# Fitting an antibody Fv to an S4 domain

This site on an S4 domain-containing protein from Gammaproteobacteria posed an awkward chemical problem. Acidic and basic side chains were mixed among loops and short stretches of strand and helix, with little hydrophobic surface. A binder had to displace water from polar groups and offer them partners in return.

The structures and outcomes here all came from computation, and none from an experiment.

Target: MTQEINLKSEISATHTGLRLDQALAELFPDYSRTRIKEWILDGKVSVDGTVVNKPREKVLESQEIEV

Starting Fv: VH: QVQLQESGPGLVKPSETLSLTCTVSGGSDDDGAYYWGWIRQPPGKGLEWIGSIYYTGRAYYNPSLKSRVTISVDTSKNQFSLKMNSMTAADTAVYYCARSEVLYGSDNPPGGFLAFYYWGQGTLVTVSS VL: QSALTQPPSVSGAPGQRVAISCTGSSANNVNLTRVHWYQQLPRTAPKLLIYGNNNRPSGVPDRFSGSQSGTSASLVITGLQPEDEADYFCQSSGKSTKYKVFGTGTKVTVL

Here is the predicted structure of the unmutated complex.
Amino acid sequence: MTQEINLKSEISATHTGLRLDQALAELFPDYSRTRIKEWILDGKVSVDGTVVNKPREKVLESQEIEV
Amino acid sequence: QVQLQESGPGLVKPSETLSLTCTVSGGSDDDGAYYWGWIRQPPGKGLEWIGSIYYTGRAYYNPSLKSRVTISVDTSKNQFSLKMNSMTAADTAVYYCARSEVLYGSDNPPGGFLAFYYWGQGTLVTVSS
Amino acid sequence: QSALTQPPSVSGAPGQRVAISCTGSSANNVNLTRVHWYQQLPRTAPKLLIYGNNNRPSGVPDRFSGSQSGTSASLVITGLQPEDEADYFCQSSGKSTKYKVFGTGTKVTVL
């Protein structure tokens, strides 16, 4: 059995226009940028319920991020 | 350059459903950093935001209109649409499609500001009883 | 959904300074830290004039500026020109960034 990690956050107005990898690094500071980039590339990150695997994709206010 | 054009009927009967389409042309590939929106303006009155949609299909609606509005996107056609049920005379307005863009401030904040930068020319929709 | 309050009209002679206020009511939860302004010439679509309280998009003259203080934002036009005669709308978010709210609109008349 693999224990599941479930991280969830909403993009604030101050984070609008950041890259997805930068936004996640600020939202989840306990995790390294390398680990965050790996999650994105591995398809483990969703934006408003849709998987996004491009670390450079910009995020917008109100979006819900889930790992 | 990005251009937006509304299309649809200019006349709708009371109680019927309005359907409008916005066709997007121009521009280059980008990273999806924008919302597409519908805004309306009754003649001689102010602007009212109807709703916005992201390319993935996630939509946000004006709470006062949410019960009768649906916005959808078809990325294969570069189009997004508005459907508004139960039209009344109070819904007579010019309907605009617009696209909000991330615009960055003077030089160095890590984020930016989301504002309606591109607008269609607008289409008058009259609800005739 | 609440509107942001603007004066219905302001006027000035050419060369003068006019200011347009944009105020959230004490009962509404409008975010006035990120206000945008739109100019609407007669029978045309709105045009983005100011974003994020005080930033100008390319092509907007520097006689247009914005400011924010407390629960109010302002658009200022210095050196008023005849072509500035238009309607002006502020826009911000409502209770949540999910919802957008326009101001009631201000007609600027050049005397």
């Amino acid at each position: 059995m693999t224990q599941e990690i479930n991280l969830k956050s909403e993009i604030s107005a101050t984070h609008t226009g950041l890259r997805l990898d930068q936004a996640l690094a600020e939202l989840f500071p306990d995790y390294s940028r390398t680990r965050i980039k790996e999650w994105i590339l591995d398809g483990k990150v969703s934006v408003d319920g849709t998987v996004v695997n491009k670390p450079r994709e910009k995020v917008l206010e109100s979006q819900e991020i889930e790992v | 350059q990005v251009q937006l054009q509304e299309s649809g009927p200019g006349l709708v009967k009371p109680s019927e459903t309005l359907s409008l389409t916005c066709t997007v042309s121009g521009g280059s590939d980008d990273d999806g950093a924008y919302y597409w929106g519908w805004i309306r303006q009754p003649p001689g009155k102010g602007l009212e935001w109807i709703g916005s949609i992201y390319y993935t299909g996630r939509a946000y609606y004006n709470p006062s209109l949410k019960s009768r509005v649906t916005i959808s996107v078809d990325t294969s056609k570069n189009q997004f649409s508005l459907k508004m049920n139960s039209m009344t005379a109070a819904d007579t307005a010019v309907y605009y499609c617009a696209r909000s863009e991330v615009l960055y401030g003077s030089d160095n904040p890590p984020g930016g500001f989301l504002a309606f930068y591109y607008w269609g020319q607008g289409t008058l929709v009259t609800v005739s009883s | 959904q609440s509107a942001l309050t603007q004066p219905p009209s302001v006027s000035g002679a050419p060369g003068q300074r006019v200011a347009i206020s944009c105020t959230g009511s004490s009962a509404n939860n409008v975010n006035l830290t990120r206000v945008h302004w739109y100019q609407q010439l007669p029978r045309t679509a709105p045009k983005l004039l100011i974003y994020g309280n005080n930033n100008r998009p390319s092509g907007v003259p520097d006689r247009f500026s914005g400011s924010q203080s407390g629960t109010s934002a302002s658009l200022v036009i210095t050196g008023l020109q005849p072509e500035d005669e238009a309607d002006y709308f502020c826009q911000s978010s409502g209770k949540s960034t999910k919802y957008k709210v326009f101001g009631t609109g201000t007609k600027v008349t050049v005397l």

Numbering runs sequentially along each chain. Binder residues are marked VH or VL, and unmarked ones belong to the target. Each design was built on the best so far, called the reference.

## Design 1

Swapping VH alanine 33 to glycine and VH glycine 111 to arginine made the binder more potent than the starting Fv in the prediction. VH Ala33 had rested against target Lys58, whereas glycine only grazed Lys58 and Leu60. VH Arg111 found no lasting partner where glycine had skimmed Thr14, Thr16 and Leu18. Removing the methyl may have let CDR-H1 settle differently, though the contacts gave no clear explanation. Both swaps were kept.

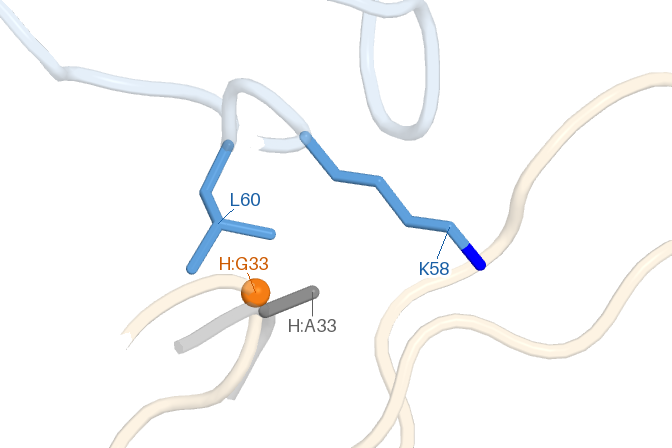
VH alanine 33 to glycine beside target Lys58 and Leu60, with the old side chain gray, the new one orange and target residues blue. Only one of the repeated predictions is pictured each time, with dashes for its possible hydrogen bonds; the discussion ignores those that don't recur across predictions.

## Design 2

With VH glycine 33 to phenylalanine and VL threonine 97 to lysine, predicted affinity was far below the reference's. VL Thr97 had touched Glu61 and hydrogen-bonded to Ser62, but the variant could not be placed reliably, so its contacts were unknown. A ring may have been too bulky where glycine had sat. Both swaps were dropped.

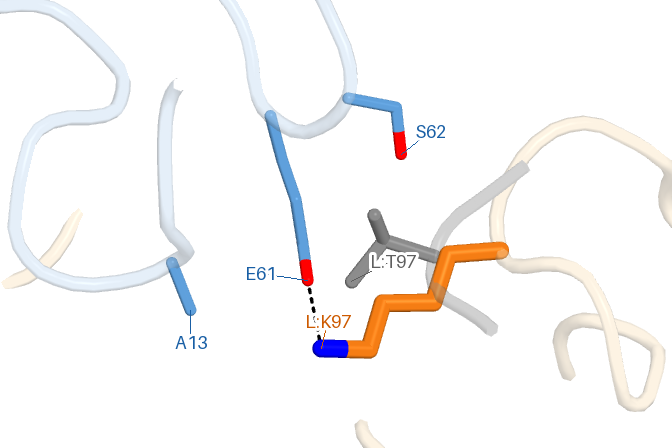
VL threonine 97 to lysine, with target Ala13, Glu61 and Ser62.

## Design 3

The model suggested that VH glycine 33 to alanine with VL threonine 97 to tyrosine lowered affinity. The restored methyl met Lys58 and Leu60. VL Tyr97 lay against Ala13 and Glu61, keeping the backbone hydrogen bond to Ser62 but losing threonine's side-chain bond. Either swap could have been responsible, and the reference stood.

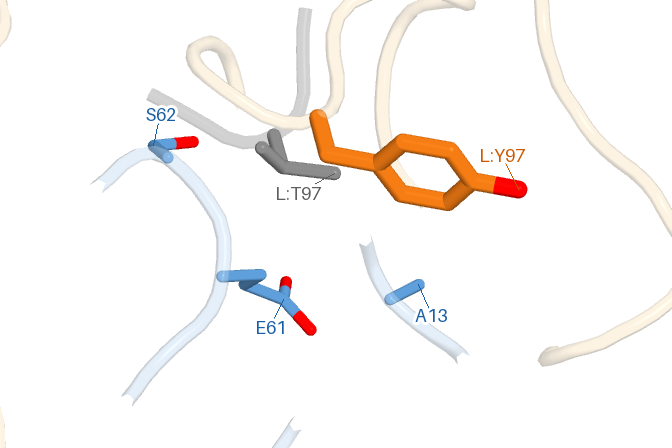
VL threonine 97 to tyrosine, with target Ala13, Glu61 and Ser62.

## Design 4

Given VH tyrosine 60 to arginine, VL glycine 94 to aspartate and VL threonine 97 to tyrosine, the complex was predicted to form more readily. VH Arg60 preserved tyrosine's hydrogen bond to the Ser62 backbone, and VL Asp94, like glycine, had no stable contact. VL Tyr97 traded the bonds to Ser62 for a ring spanning Ala13 and Glu61. Elsewhere, VH Asp31 gained a salt bridge to Arg56.

This became the reference. Tyrosine's presence here and in design 3 suggested that its accompanying swaps mattered.

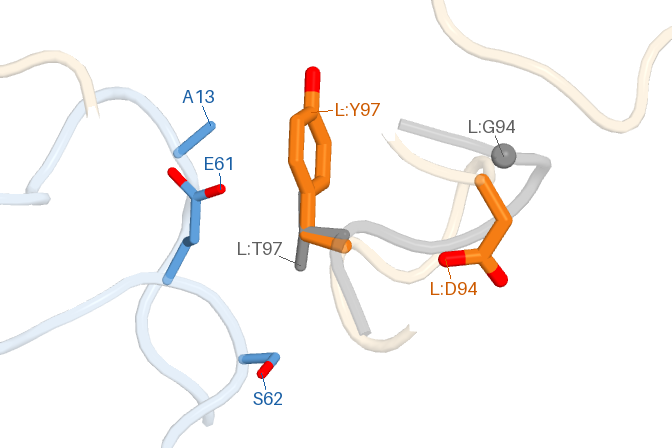
VL threonine 97 to tyrosine and VL glycine 94 to aspartate, with target Ala13, Glu61 and Ser62.

## Design 5

The modelled complex bearing VH arginine 60 to phenylalanine and VL tyrosine 97 to lysine was likely looser than the reference's. VH Phe60 touched Ser62 but had no side-chain donor for its backbone. VL Lys97 lost the ring's contacts and did not pair with Glu61, perhaps because a flexible, charged chain preferred water. Neither was kept.

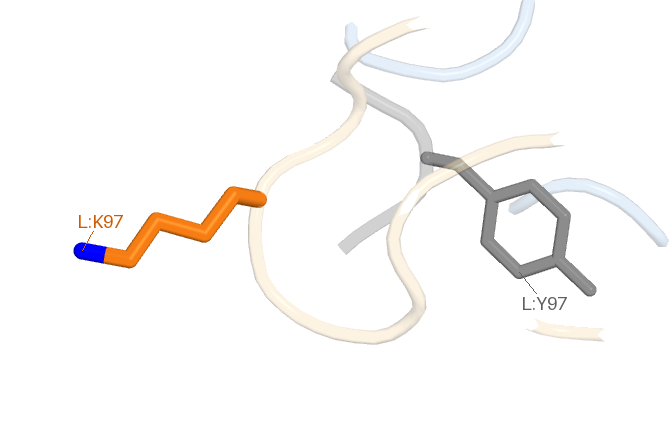
VL tyrosine 97 to lysine, with the old binder laid onto the new pose and no target residue close enough to draw.

## Design 6

VH arginine 58 to asparagine, VH arginine 60 to asparagine and VL tyrosine 97 to isoleucine left a binder predicted to be less potent. VH Asn58 still met Asp48, but VH Asn60 only brushed Ser62, and VL Ile97 lost Ala13 and Glu61. The shorter side chains seemed to lack reach, and all were discarded.

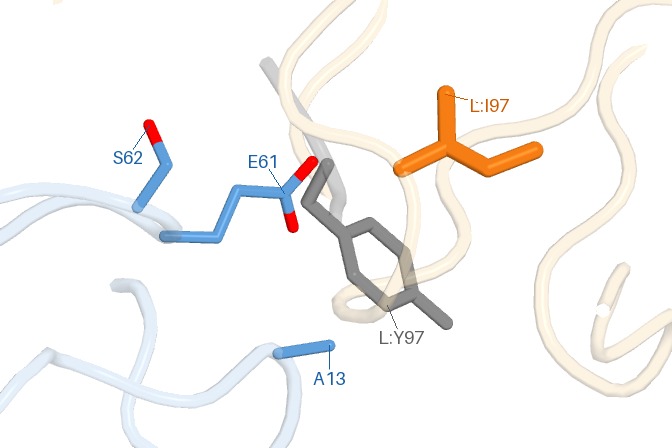
VL tyrosine 97 to isoleucine, with target Ala13, Glu61 and Ser62.

## Design 7

After VH tyrosine 54 to threonine and VH arginine 60 to glutamate, computed affinity fell far below the reference's. VH Tyr54 had come to serve both sides of the site's chemistry, hydrogen-bonding to Glu57 and covering Leu60, and threonine did neither. VH Glu60 lost Ser62, plausibly because a carboxylate cannot donate to a backbone carbonyl. The reference stayed.

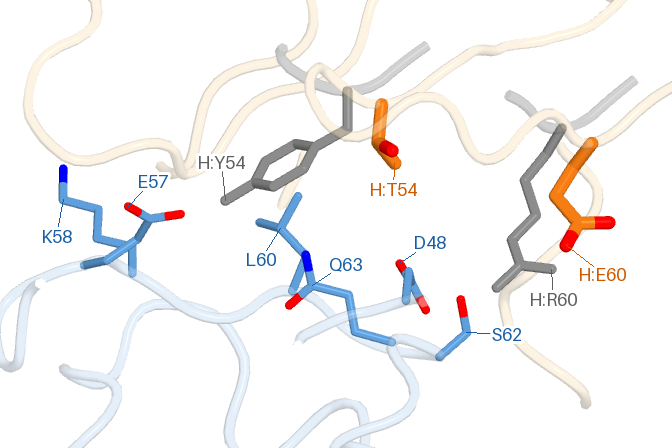
VH tyrosine 54 to threonine and VH arginine 60 to glutamate, with target Asp48, Glu57, Leu60 and Ser62.

## Design 8

The model suggested that VH tyrosine 35 to glutamate with VH arginine 58 to lysine raised affinity. Both kept their partners, VH Glu35 against Leu60 and VH Lys58 against Asp48. The gains lay elsewhere: the VH Asp30 backbone bonded to Lys54, VH Gly33 paired backbone to backbone with target Lys58, and VH Arg60 added a side-chain bond to Ser62.

Losing the ring may have let CDR-H1 lie closer. Although the salt bridge from VL Lys100 to Glu61 disappeared, this became the reference.

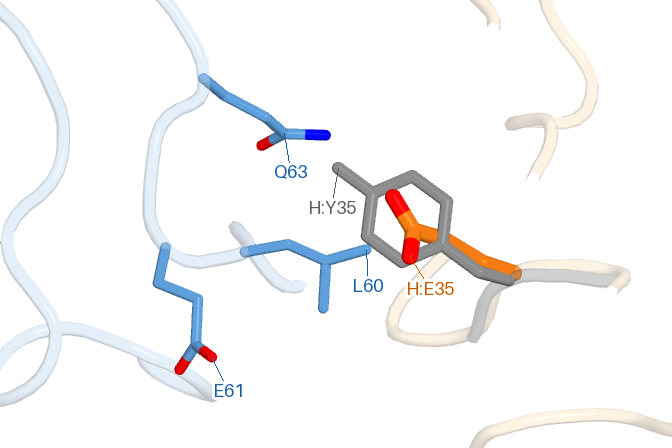
VH tyrosine 35 to glutamate, with target Leu60, Glu61 and Gln63.

## Design 9

With VH tyrosine 34 to phenylalanine, VH valine 102 to leucine and VH leucine 114 to isoleucine, the complex was expected to form far less readily. Contacts with Leu60 stayed marginal at VH 34 and persisted at VH 114, while VH Leu102 extended beyond Gly17 to target Lys58 and Leu60. That bulk may have displaced neighbors, since VH Gly33 lost its backbone bond and VH Tyr54 lost Glu57. All three were dropped.

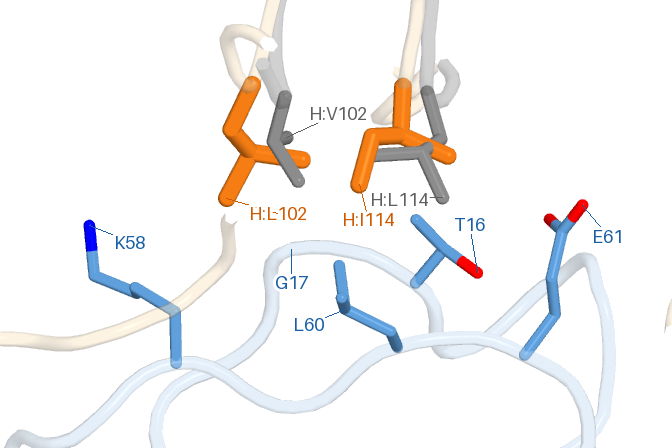
VH valine 102 to leucine and VH leucine 114 to isoleucine, with target Gly17, Lys58 and Leu60.

## Design 10

The complex carrying VH arginine 60 to lysine and VL lysine 98 to proline was predicted to be looser. VH Lys60 bonded to the Ser62 side chain but lost its backbone, which arginine's broader head had also reached. VL Pro98 remained peripheral, yet neighboring VL Tyr97 lost Ala13 and Glu61, possibly because proline reshaped CDR-L3. The reference held.

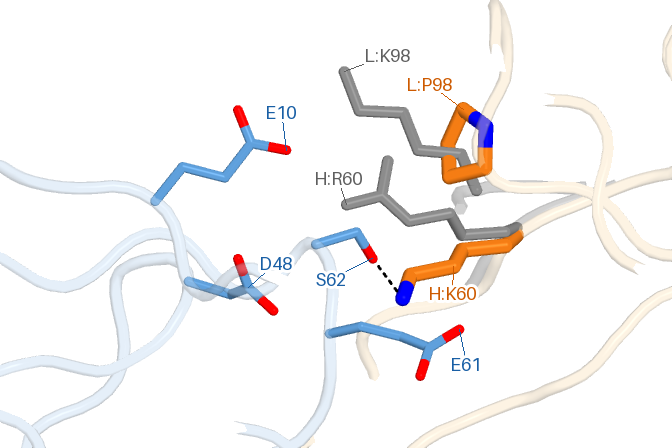
VH arginine 60 to lysine and VL lysine 98 to proline, with target Glu10, Asp48, Glu61 and Ser62.

## Design 11

VH glycine 32 to alanine, VH tyrosine 34 to phenylalanine and VH lysine 58 to leucine rendered the modelled binder less potent. VH Ala32 firmed up a faint contact with Glu57, VH Phe34 still skimmed Leu60, and VH Leu58 met Asp48 without a complementary charge. CDR-H1 lost backbone bonds from VH Asp30 and VH Gly33, hinting that the methyl disturbed the loop. None was kept.

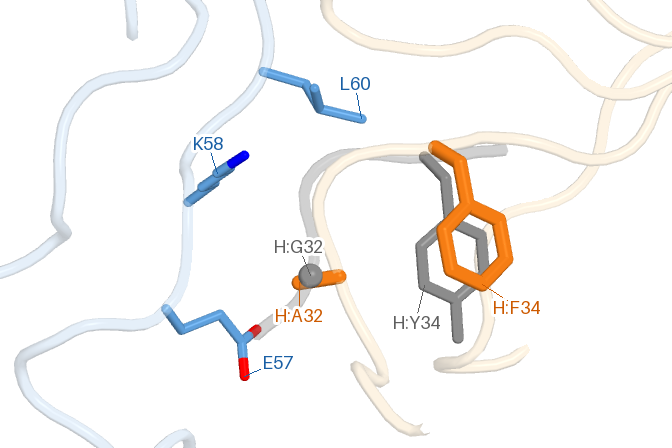
VH glycine 32 to alanine and VH tyrosine 34 to phenylalanine, with target Glu57, Lys58 and Leu60.

## Design 12

With VH tyrosine 54 to leucine, VH tyrosine 104 to phenylalanine and VL tyrosine 97 to leucine, predicted affinity was far lower than the reference's. Nonpolar contacts survived, at Leu60, at Gly17, and at Ala13 and Glu61, respectively. However, VH 54 lost its hydrogen bond to Glu57, and VH 104 lost those to the Gly17 backbone and target Lys58. The missing hydroxyls were a plausible cause, and the swaps were discarded.

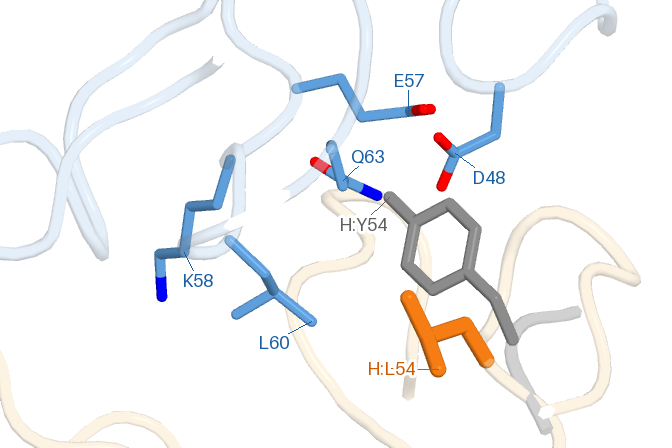
VH tyrosine 54 to leucine, with target Glu57, Leu60 and Gln63.

## Design 13

The model suggested that VH glutamate 35 to tyrosine with VH valine 102 to isoleucine reduced affinity. The ring met Leu60 as glutamate had, and VH Ile102, like leucine earlier, spread onto target Lys58 and Leu60. Backbone bonds from VH Asp30 and VH Asp31 vanished, again consistent with crowding of CDR-H1. The reference stayed.

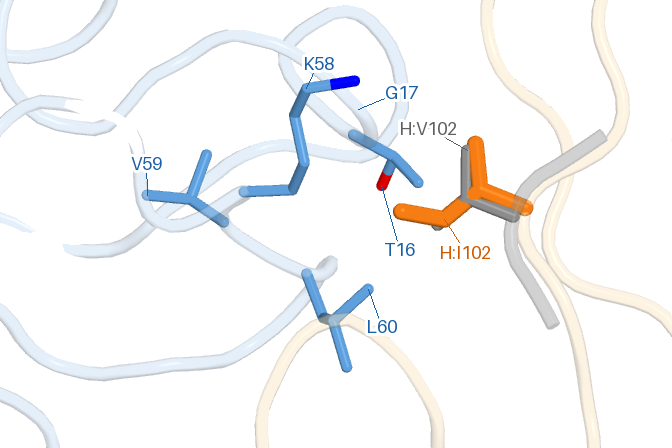
VH valine 102 to isoleucine, with target Gly17, Lys58 and Leu60.

## Design 14

Given VH aspartate 30 to glutamine, VH aspartate 31 to asparagine and VH lysine 58 to histidine, the complex was predicted to form about as readily. Both CDR-H1 residues kept their backbone bonds, and VH His58 still met Asp48. The salt bridge to Arg56 was lost, perhaps offset by a new one from VH Arg60 to Asp48. The swaps were not adopted.

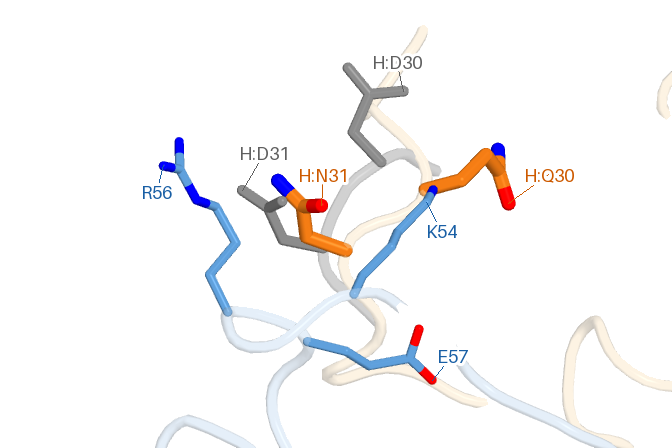
VH aspartate 30 to glutamine and VH aspartate 31 to asparagine, with target Lys54, Arg56 and Glu57.

## Design 15

The modelled complex with VH lysine 58 to arginine and VL lysine 98 to arginine was about as tight as the reference's. VH Arg58 added a salt bridge to Asp48, and VL Arg98 bridged to Glu10 and Glu64 where lysine had been peripheral, while VH Gly33 lost its backbone bond. Exposed ion pairs often barely repay the water they displace, which may have applied here. The reference remained.

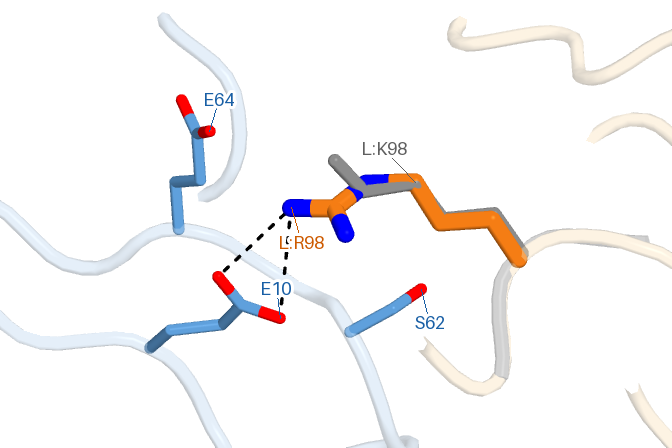
VL lysine 98 to arginine, with target Glu10, Ser62 and Glu64.

## Design 16

VH aspartate 30 to glutamine with VH glycine 112 to arginine made the binder far less potent in the prediction. Where glycine had hardly made contact, VH Arg112 bonded to the Thr14 and Thr16 backbones and lay along Thr16 to Leu18. Meanwhile, VH Gln30 lost Lys54, VH Asp31 lost its backbone bond and VH Tyr54 lost Glu57. Since design 14 had tolerated the glutamine, I suspected that arginine had levered the interface out of position. Both were dropped.

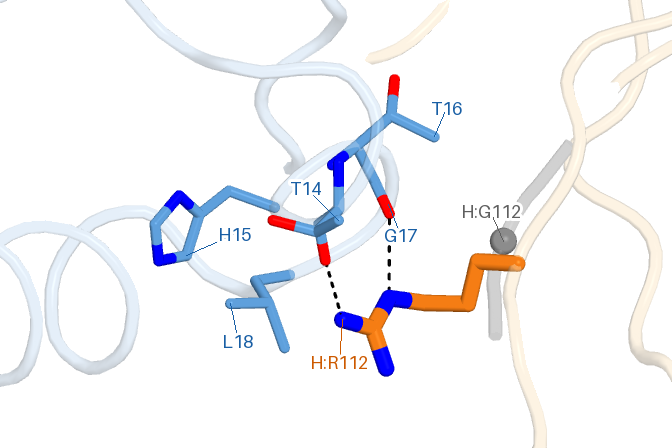
VH glycine 112 to arginine, with target Thr14, Thr16, Gly17 and Leu18.

## Design 17

With VL serine 96 to threonine and VL tyrosine 97 to phenylalanine, predicted affinity was about the same. VL Thr96, like serine, only grazed Glu10 and Ser62. VL Phe97 retained Ala13 and Glu61, suggesting that this hydroxyl was dispensable. The reference was unchanged.

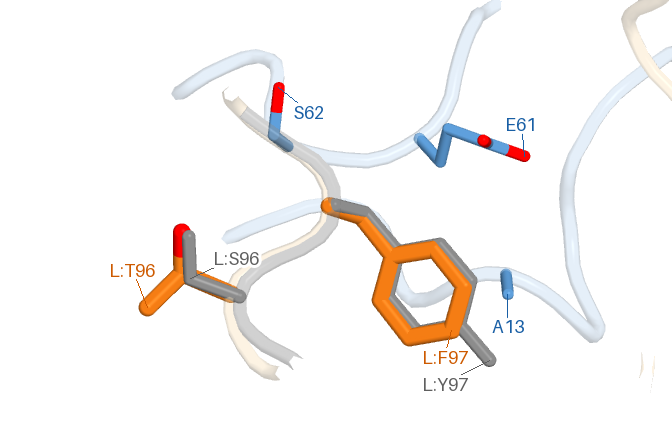
VL tyrosine 97 to phenylalanine and VL serine 96 to threonine, with target Ala13, Glu61 and Ser62.

## The overall best

Design 8 came out best, with a confidently modelled interface and far stronger predicted binding than the starting Fv. Its new residues were VH Gly33, VH Glu35, VH Lys58, VH Arg60, VH Arg111, VL Asp94 and VL Tyr97.

Final Fv: VH: QVQLQESGPGLVKPSETLSLTCTVSGGSDDDGGYEWGWIRQPPGKGLEWIGSIYYTGKARYNPSLKSRVTISVDTSKNQFSLKMNSMTAADTAVYYCARSEVLYGSDNPPRGFLAFYYWGQGTLVTVSS VL: QSALTQPPSVSGAPGQRVAISCTGSSANNVNLTRVHWYQQLPRTAPKLLIYGNNNRPSGVPDRFSGSQSGTSASLVITGLQPEDEADYFCQSSDKSYKYKVFGTGTKVTVL

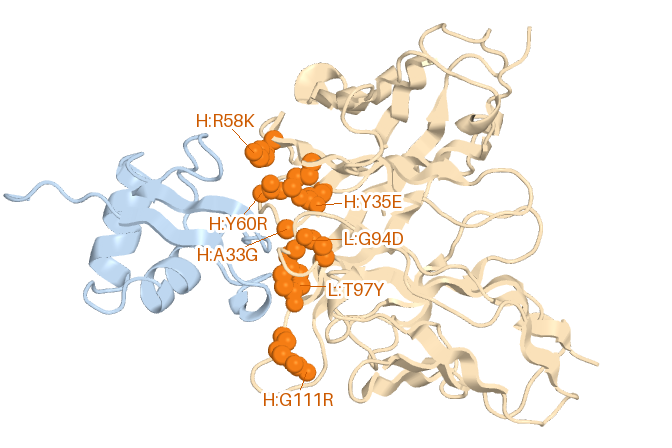
The whole final complex, with the target pale blue, the binder pale orange and side chains that differ from the start as orange spheres.

## What this target wanted

Swaps always came in groups, so preferences at single positions remained inferences. The predictions favored a compact CDR-H1, with glycine at VH 32 and VH 33 and glutamate at VH 35, allowing backbone hydrogen bonds to target Lys54 and Lys58.

They favored tyrosine at VH 54 for Glu57 and Leu60, and at VH 104 for Gly17 and target Lys58. Ser62 suited a long donor at VH 60, preferably arginine. Ala13 and Glu61 suited an aromatic ring at VL 97, while lysine, arginine or histidine at VH 58 could face Asp48.

The predictions argued against extra bulk at VH 33, VH 102 or VH 112, an acid at VH 60, proline at VL 98, and stripping the hydroxyls from VH 54 and VH 104. Extra salt bridges brought no evident gain, and new contacts were a poor trade when they came with the loss of CDR-H1's backbone bonds.